The target is an HPt domain-containing protein from Planctomycetaceae.

Target sequence: MQPVRSEYASDPDYEELIADFVAVMPERISELELVLGQRAHDELKRKAHQLKGAGGGYGFPELSLLAAQVESACRENRTDDILELTAELISYLRRISV

Starting nanobody, numbered sequentially along the chain: EVQLVESGGGTVQPGGSLRLSCEVSGTVVRIIGLGWDRQAPGKQRELVATINSLGETNYADSVKGRFAISRDKDKNTVYLEMNNLKPEDTAVYYCDVIEGPGPDGWDRLSWGQGTQVTVSS

Predicted structure:
Amino acid sequence: MQPVRSEYASDPDYEELIADFVAVMPERISELELVLGQRAHDELKRKAHQLKGAGGGYGFPELSLLAAQVESACRENRTDDILELTAELISYLRRISV
Amino acid sequence: EVQLVESGGGTVQPGGSLRLSCEVSGTVVRIIGLGWDRQAPGKQRELVATINSLGETNYADSVKGRFAISRDKDKNTVYLEMNNLKPEDTAVYYCDVIEGPGPDGWDRLSWGQGTQVTVSS
């Protein structure tokens, strides 16, 4: 499992922001798992939307792409895609590092 | 491999009650959700009720106030109390589980063989 680093990892102005973002990932993963376990797809959509918005700002553009796919699957009620794409999103979040 | 065994189905009159049980066994990474789906002949499978690892529940609108999902964590068993049953509740009911991703990030939805519920006068 290869870690994923921010595009801004070499910018000292972003060092603390990236560290703070990485530090909350266990909580974000837990939140996604709880919502997926309920199959509460409206709530999953909202959480994916938040991650989509945050990805580019912290230098993780692939996060924004994965989160957008989860959001789209939820919006279109594509149940099998929701499980697969959310697992991919969670796997990506576990790789995020400073 | 996870195994799910449903029981408690049967035939009841409208207005009657049934309690479905599902025993979950087999080695899993982590159970993040348990639930019940149903499928009537010629219809798509639909979600009925879910319960997550914190005990938070979600219900289809058609069963709210009539059905209650619960979990016995000590026995790895999930239940569905079905009250005020209607003919449109007639279906095969499937217990299901969502396993959380391990270190390599894998989720899986698994379900059992189903138990028939028939509501008829």

All structures and outcomes here are computed, not measured, and real binding may differ.

## Step 1

Would the R30K, S53D, D104E variant bind the target more weakly than the starting design, or more strongly? More strongly, the model predicts, and it becomes the working design. In CDR1, K30 keeps the salt bridge to target E33 without the arginine's closeness to target R94, which may ease repulsion between positive charges. Position 53 still only grazes target L34, and 104 has no lasting contact. No single mutation can be credited.

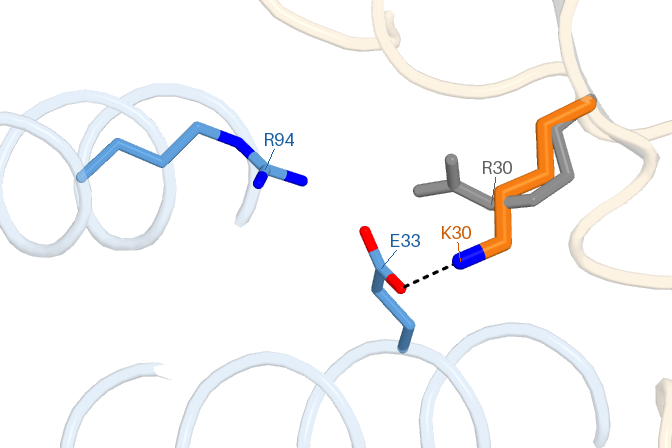
R30K near target E33 and R94, with the old side chain gray, the new one orange and target residues blue. Only one of the repeated predictions is pictured each time, with dashes for its possible hydrogen bonds; some don't hold up in repeat predictions, and the text doesn't count them.

## Step 2

Could E56Q tighten the nanobody's grip? No, predicted binding stays about level, and E56 is kept. Either side chain at this CDR2 position only brushes target Q38, so the charge seems to matter little.

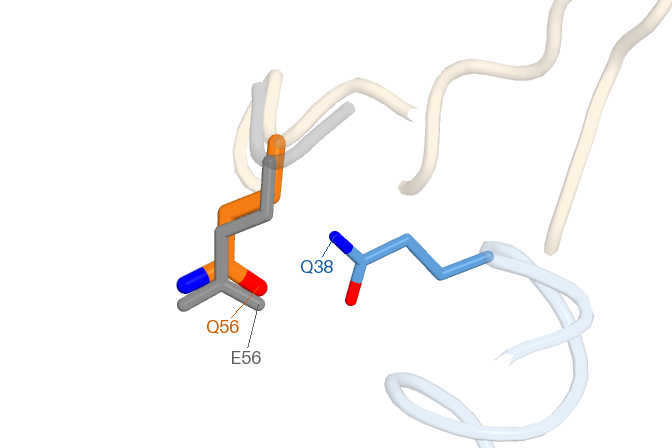
E56Q beside target Q38.

## Step 3

What happens to binding with N52D, D53E and L54F? It is predicted to fall sharply, and the variant is dropped. The model cannot place it reliably. In the working design's CDR2, N52 hydrogen-bonds to the backbone of target L34 and rests against G37 and Q38, while L54 leans on L34. Aspartate lacks asparagine's amide donor, one possible cause.

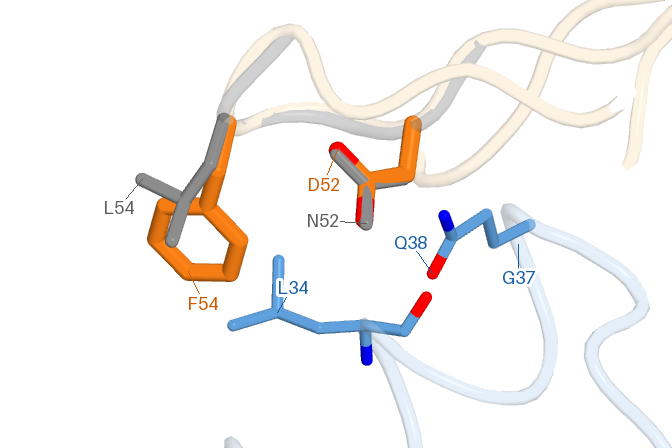
N52D and L54F overlaid on the earlier pose, with target L34, G37 and Q38.

## Step 4

Does the I32L, G102I, D107I variant show enhanced affinity? Yes, predicted affinity rises, and all three mutations are carried forward. In CDR3, D107 only skimmed target L83, whereas I107 nestles against L36 and A87. A nonpolar side chain plausibly suits this helical patch better than a charge. L32 lies against target E33 as I32 did, and position 102 makes no stable contact.

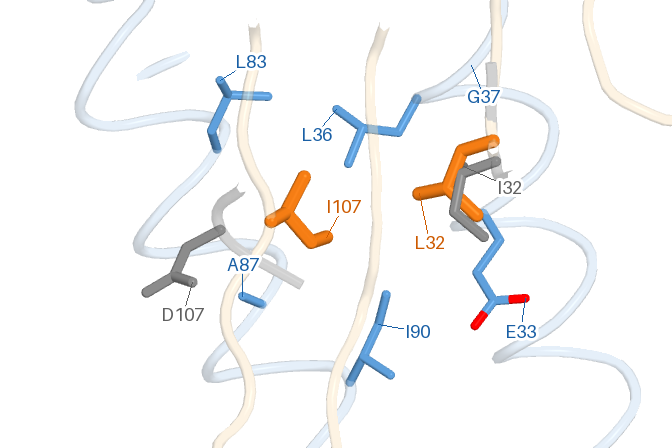
D107I and I32L with target E33, L36, G37, L83, A87 and I90.

## Step 5

Would G33L, N52P and N58K weaken or strengthen binding? They are expected to weaken it greatly and are discarded. No reliable binding arrangement emerges. The side chains that hydrogen-bonded to the target backbone, N52 at L34 and N58 at Q38, are replaced. Leucine may also be too bulky where the nanobody's G33 just reached target G37.

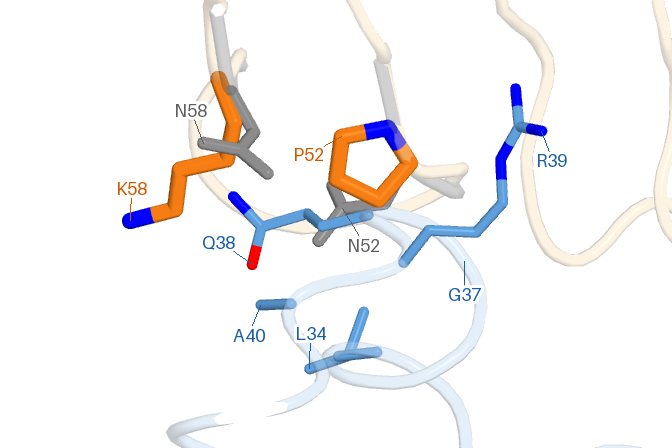
N52P and N58K overlaid on the earlier pose, with target L34, G37, Q38, R39 and A40.

## Step 6

Could I107K boost binding? No, the model predicts a large loss, so I107 stays. Lysine still lies against target L36 but gives up A87. This lone mutation shows that the position matters, probably because a charged group fits poorly on a nonpolar patch.

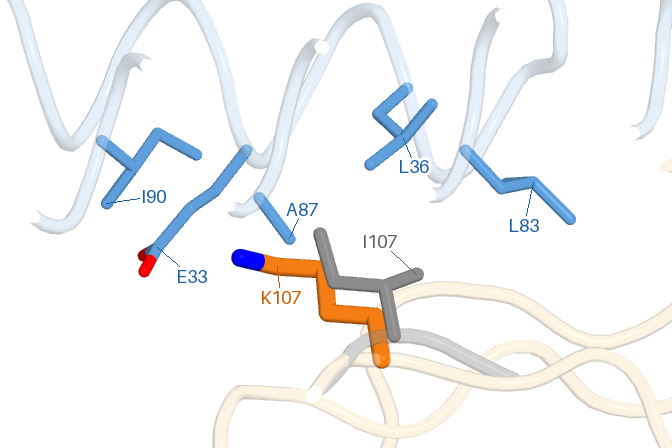
I107K with target E33, L36, L83, A87 and I90.

## Step 7

What happens to binding in the L32Y, L109D variant? It drops steeply in the prediction, and neither mutation is kept. Y32 still rests on target E33. In CDR3, D109 presses against target L83, where L109 lightly touched both L83 and R39. Tyrosine's bulk or a charge beside leucine could be costly, but the contacts do not settle the cause.

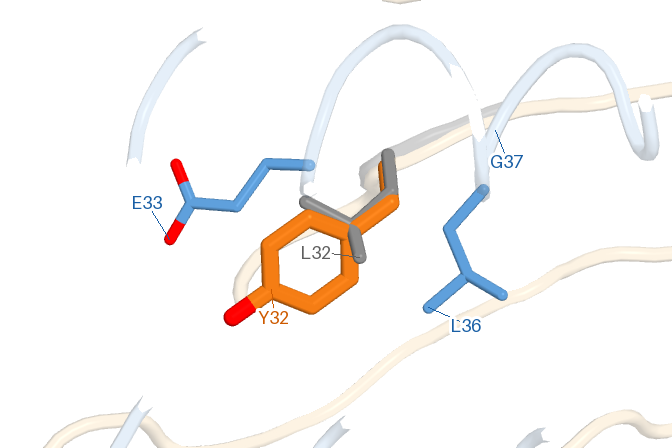
L32Y with target E33, L36 and G37.

## Step 8

Does I98L enhance affinity over the working design? Yes, modelled affinity improves, and L98 is adopted. I98 in CDR3 lay against target R39, while leucine also reaches L36 and L83. Moving the branch farther from the backbone seems to fill this site better. Nearby, the nanobody's N58 shifts its hydrogen bond from the backbone of target Q38 to that of R39, and W106 meets target E84. The gain comes despite framework D37 losing its salt bridge to R39.

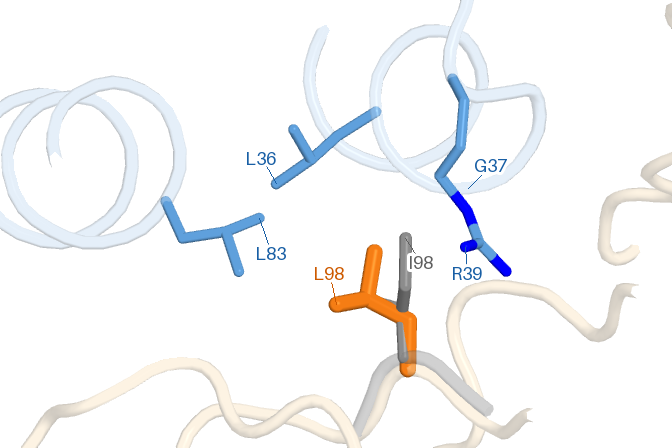
I98L among target L36, G37, R39 and L83.

## Step 9

Would the L98Y, W106P variant bind more weakly or more strongly? Much more weakly, by prediction, so it is set aside. Y98 meets the same target residues as leucine, but the nanobody shifts and N58 loses its hydrogen bond. P106 gives up target E84 and only grazes A87. The ring may be too large, or proline may distort CDR3.

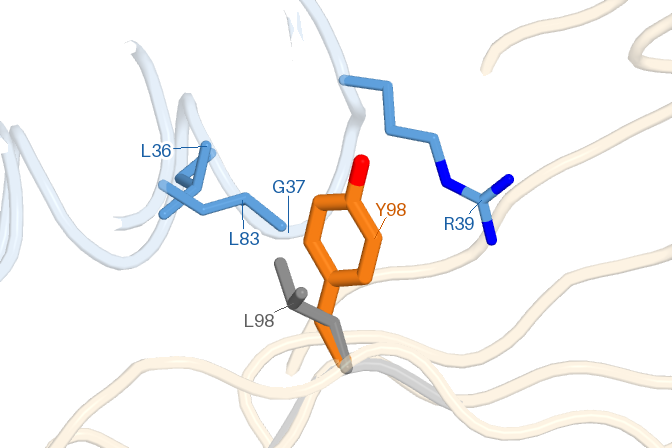
L98Y among target L36, G37, R39 and L83.

## Step 10

Could N52A, E56D and D96L strengthen binding? No, they are expected to reduce it greatly and are not kept. A52 cannot make the hydrogen bond to target L34, and L96 in CDR3 forfeits the salt bridge to R39. The nanobody's T57 and N58 lose their hydrogen bonds too. D56 settles against L34 and D37 regains its bridge to R39, but these apparently fail to compensate.

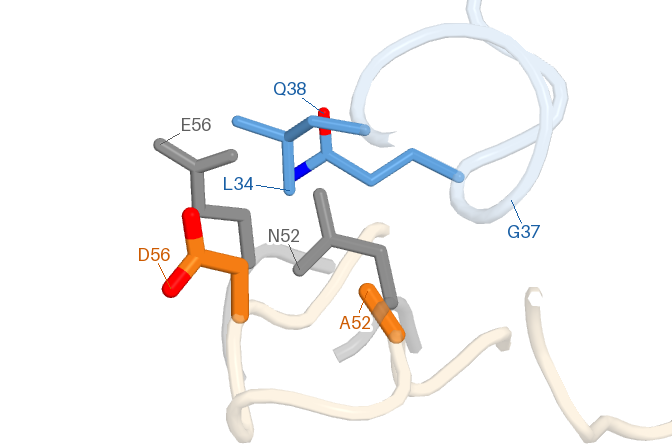
N52A and E56D with target L34, G37 and Q38.

## Step 11

What happens to binding with K30R and G100Y? Predicted binding goes up, and both enter the working design. G100 in CDR3 had no lasting contact, whereas tyrosine lies against target E33 and hydrogen-bonds to both E33 and R94. The nanobody's E104 now rests on R94 as well. R30 keeps the salt bridge to E33 but brings back the like charge near R94. Tyrosine is the likelier source of the gain, though it is not tested alone.

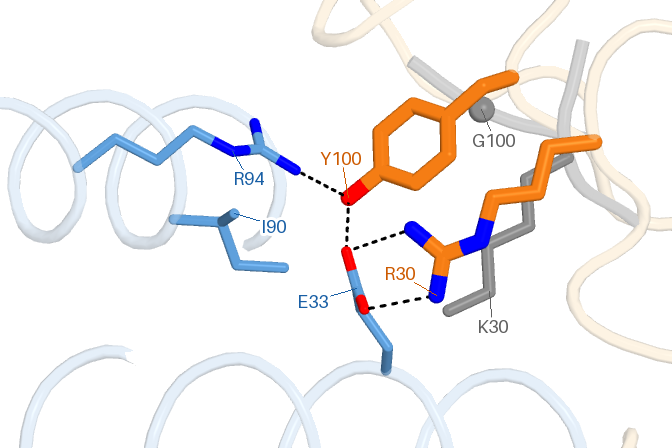
G100Y and K30R with target E33, I90 and R94.

## Step 12

Does the L98K, Y100E, E104S variant show enhanced affinity? No, computed affinity is greatly diminished, and it is rejected. The model finds no convincing placement. On the earlier pose, K98 would put a positive charge by target R39 and its nonpolar neighbors, and E100 a negative one by E33, so repulsion is plausible. Serine also shortens the side chain that reached R94.

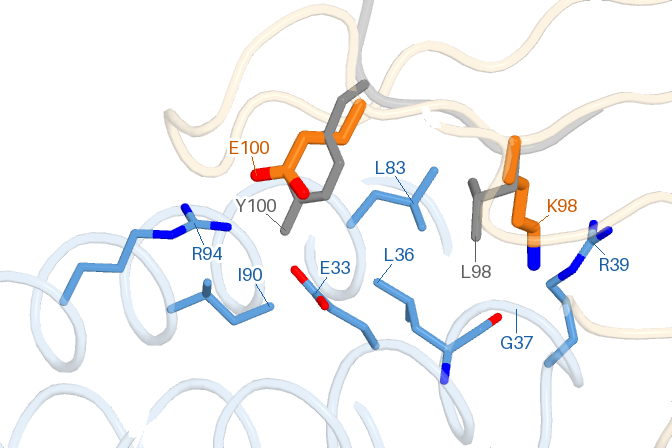
L98K and Y100E overlaid on the earlier pose, with target E33, L36, G37, R39, L83, I90 and R94.

## Step 13

Would E56Q with L109Q bind more weakly or more strongly? More weakly, the model suggests, and the working design stands. Q56 sits more closely against target Q38, while the nanobody's T50 no longer nestles there. Q109 skims target R39 and L83 just as leucine did. E56Q was neutral in an earlier design, which casts suspicion on L109Q, though the contacts explain little.

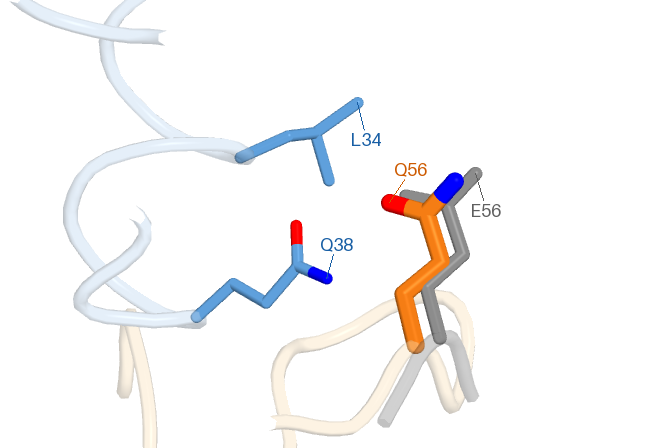
E56Q with target L34 and Q38.

## Step 14

Could E104R, W106R and L109E boost binding? No, a large decline is predicted, and none is retained. E109 gains a salt bridge to target R39, but neither arginine holds a contact, where E104 rested on R94 and W106 brushed A87. Added positive charge near R94 may be unfavorable, and a new salt bridge does not guarantee a better design.

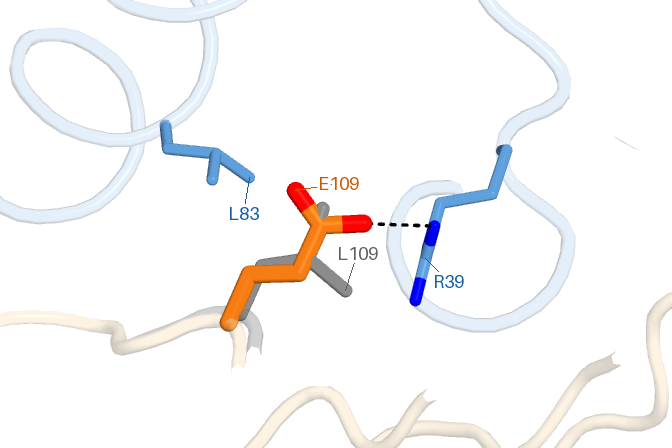
L109E with target R39 and L83.

## Step 15

What happens to binding with T50Y, N52L and L54M? It is expected to plunge, and the variant is left behind. Its position on the target is uncertain. T50 and N52 hydrogen-bonded to the backbone of target Q38 and L34, and L54 leaned on L34. Leucine cannot replace asparagine's bond, and tyrosine may crowd the space threonine filled.

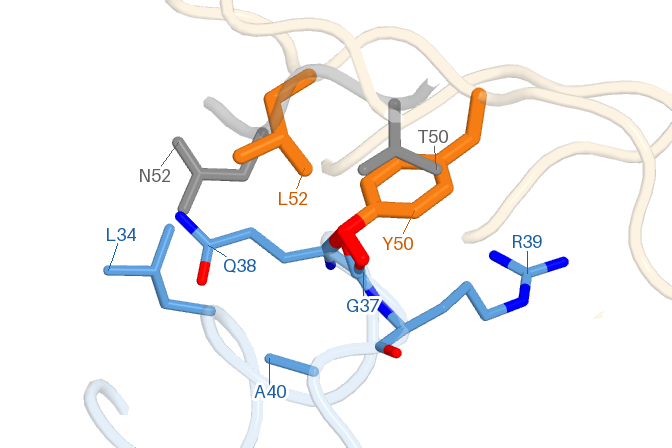
N52L and T50Y overlaid on the earlier pose, with target L34, G37, Q38, R39 and A40.

## Step 16

Does the N52I, N58L, L109F variant show enhanced affinity? No, it is far lower in the prediction, and the working design is unchanged. The model settles on no trustworthy complex. N58 and L109 made only light contacts, so losing N52's hydrogen bond to target L34 is the leading suspect.

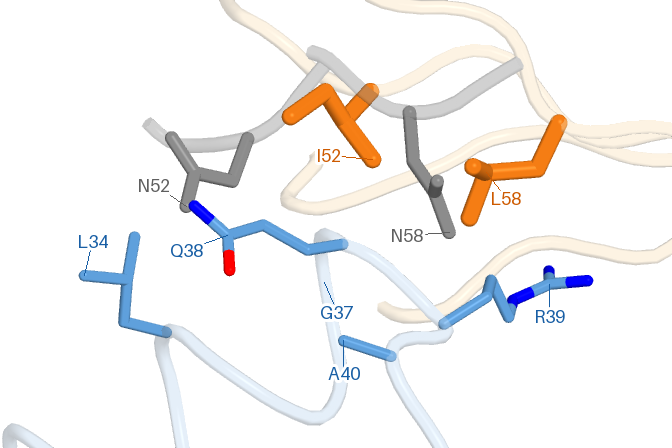
N52I and N58L overlaid on the earlier pose, with target L34, G37, Q38, R39 and A40.

## What the predictions favor

The best design comes from step 11 and is predicted to bind far better than the start. It carries I32L, S53D, I98L, G100Y, G102I, D104E and D107I, with position 30 back to arginine.

Final sequence: EVQLVESGGGTVQPGGSLRLSCEVSGTVVRILGLGWDRQAPGKQRELVATINDLGETNYADSVKGRFAISRDKDKNTVYLEMNNLKPEDTAVYYCDVLEYPIPEGWIRLSWGQGTQVTVSS

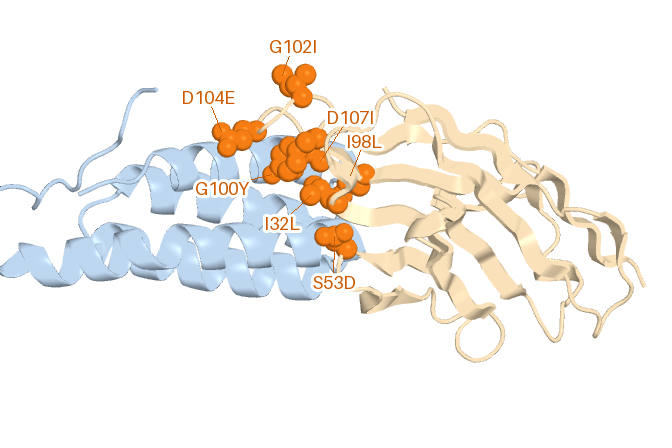
The final complex, with the target pale blue, the nanobody pale orange and side chains that differ from the start as orange spheres.

The predictions favor medium-sized aliphatic side chains on the target's nonpolar patch: leucine at nanobody position 98 against L36, L83 and R39, and isoleucine at 107 against L36 and A87. Single mutations support both choices.

They also favor small polar residues in CDR2, with T50 and N52 hydrogen-bonding to the target backbone and T57 bonding to Q38 through its own backbone. Every variant replacing N52 fares far worse, although each carries other mutations. For the target's charges, the favored partners are D96 for R39, arginine or lysine at 30 for E33, and Y100 spanning E33 and R94.

The changes to avoid are a charge at 107 and, on evidence from combined mutations, charge or extra bulk at 98, an acid at 100, and the loss of N52, D96 or L109.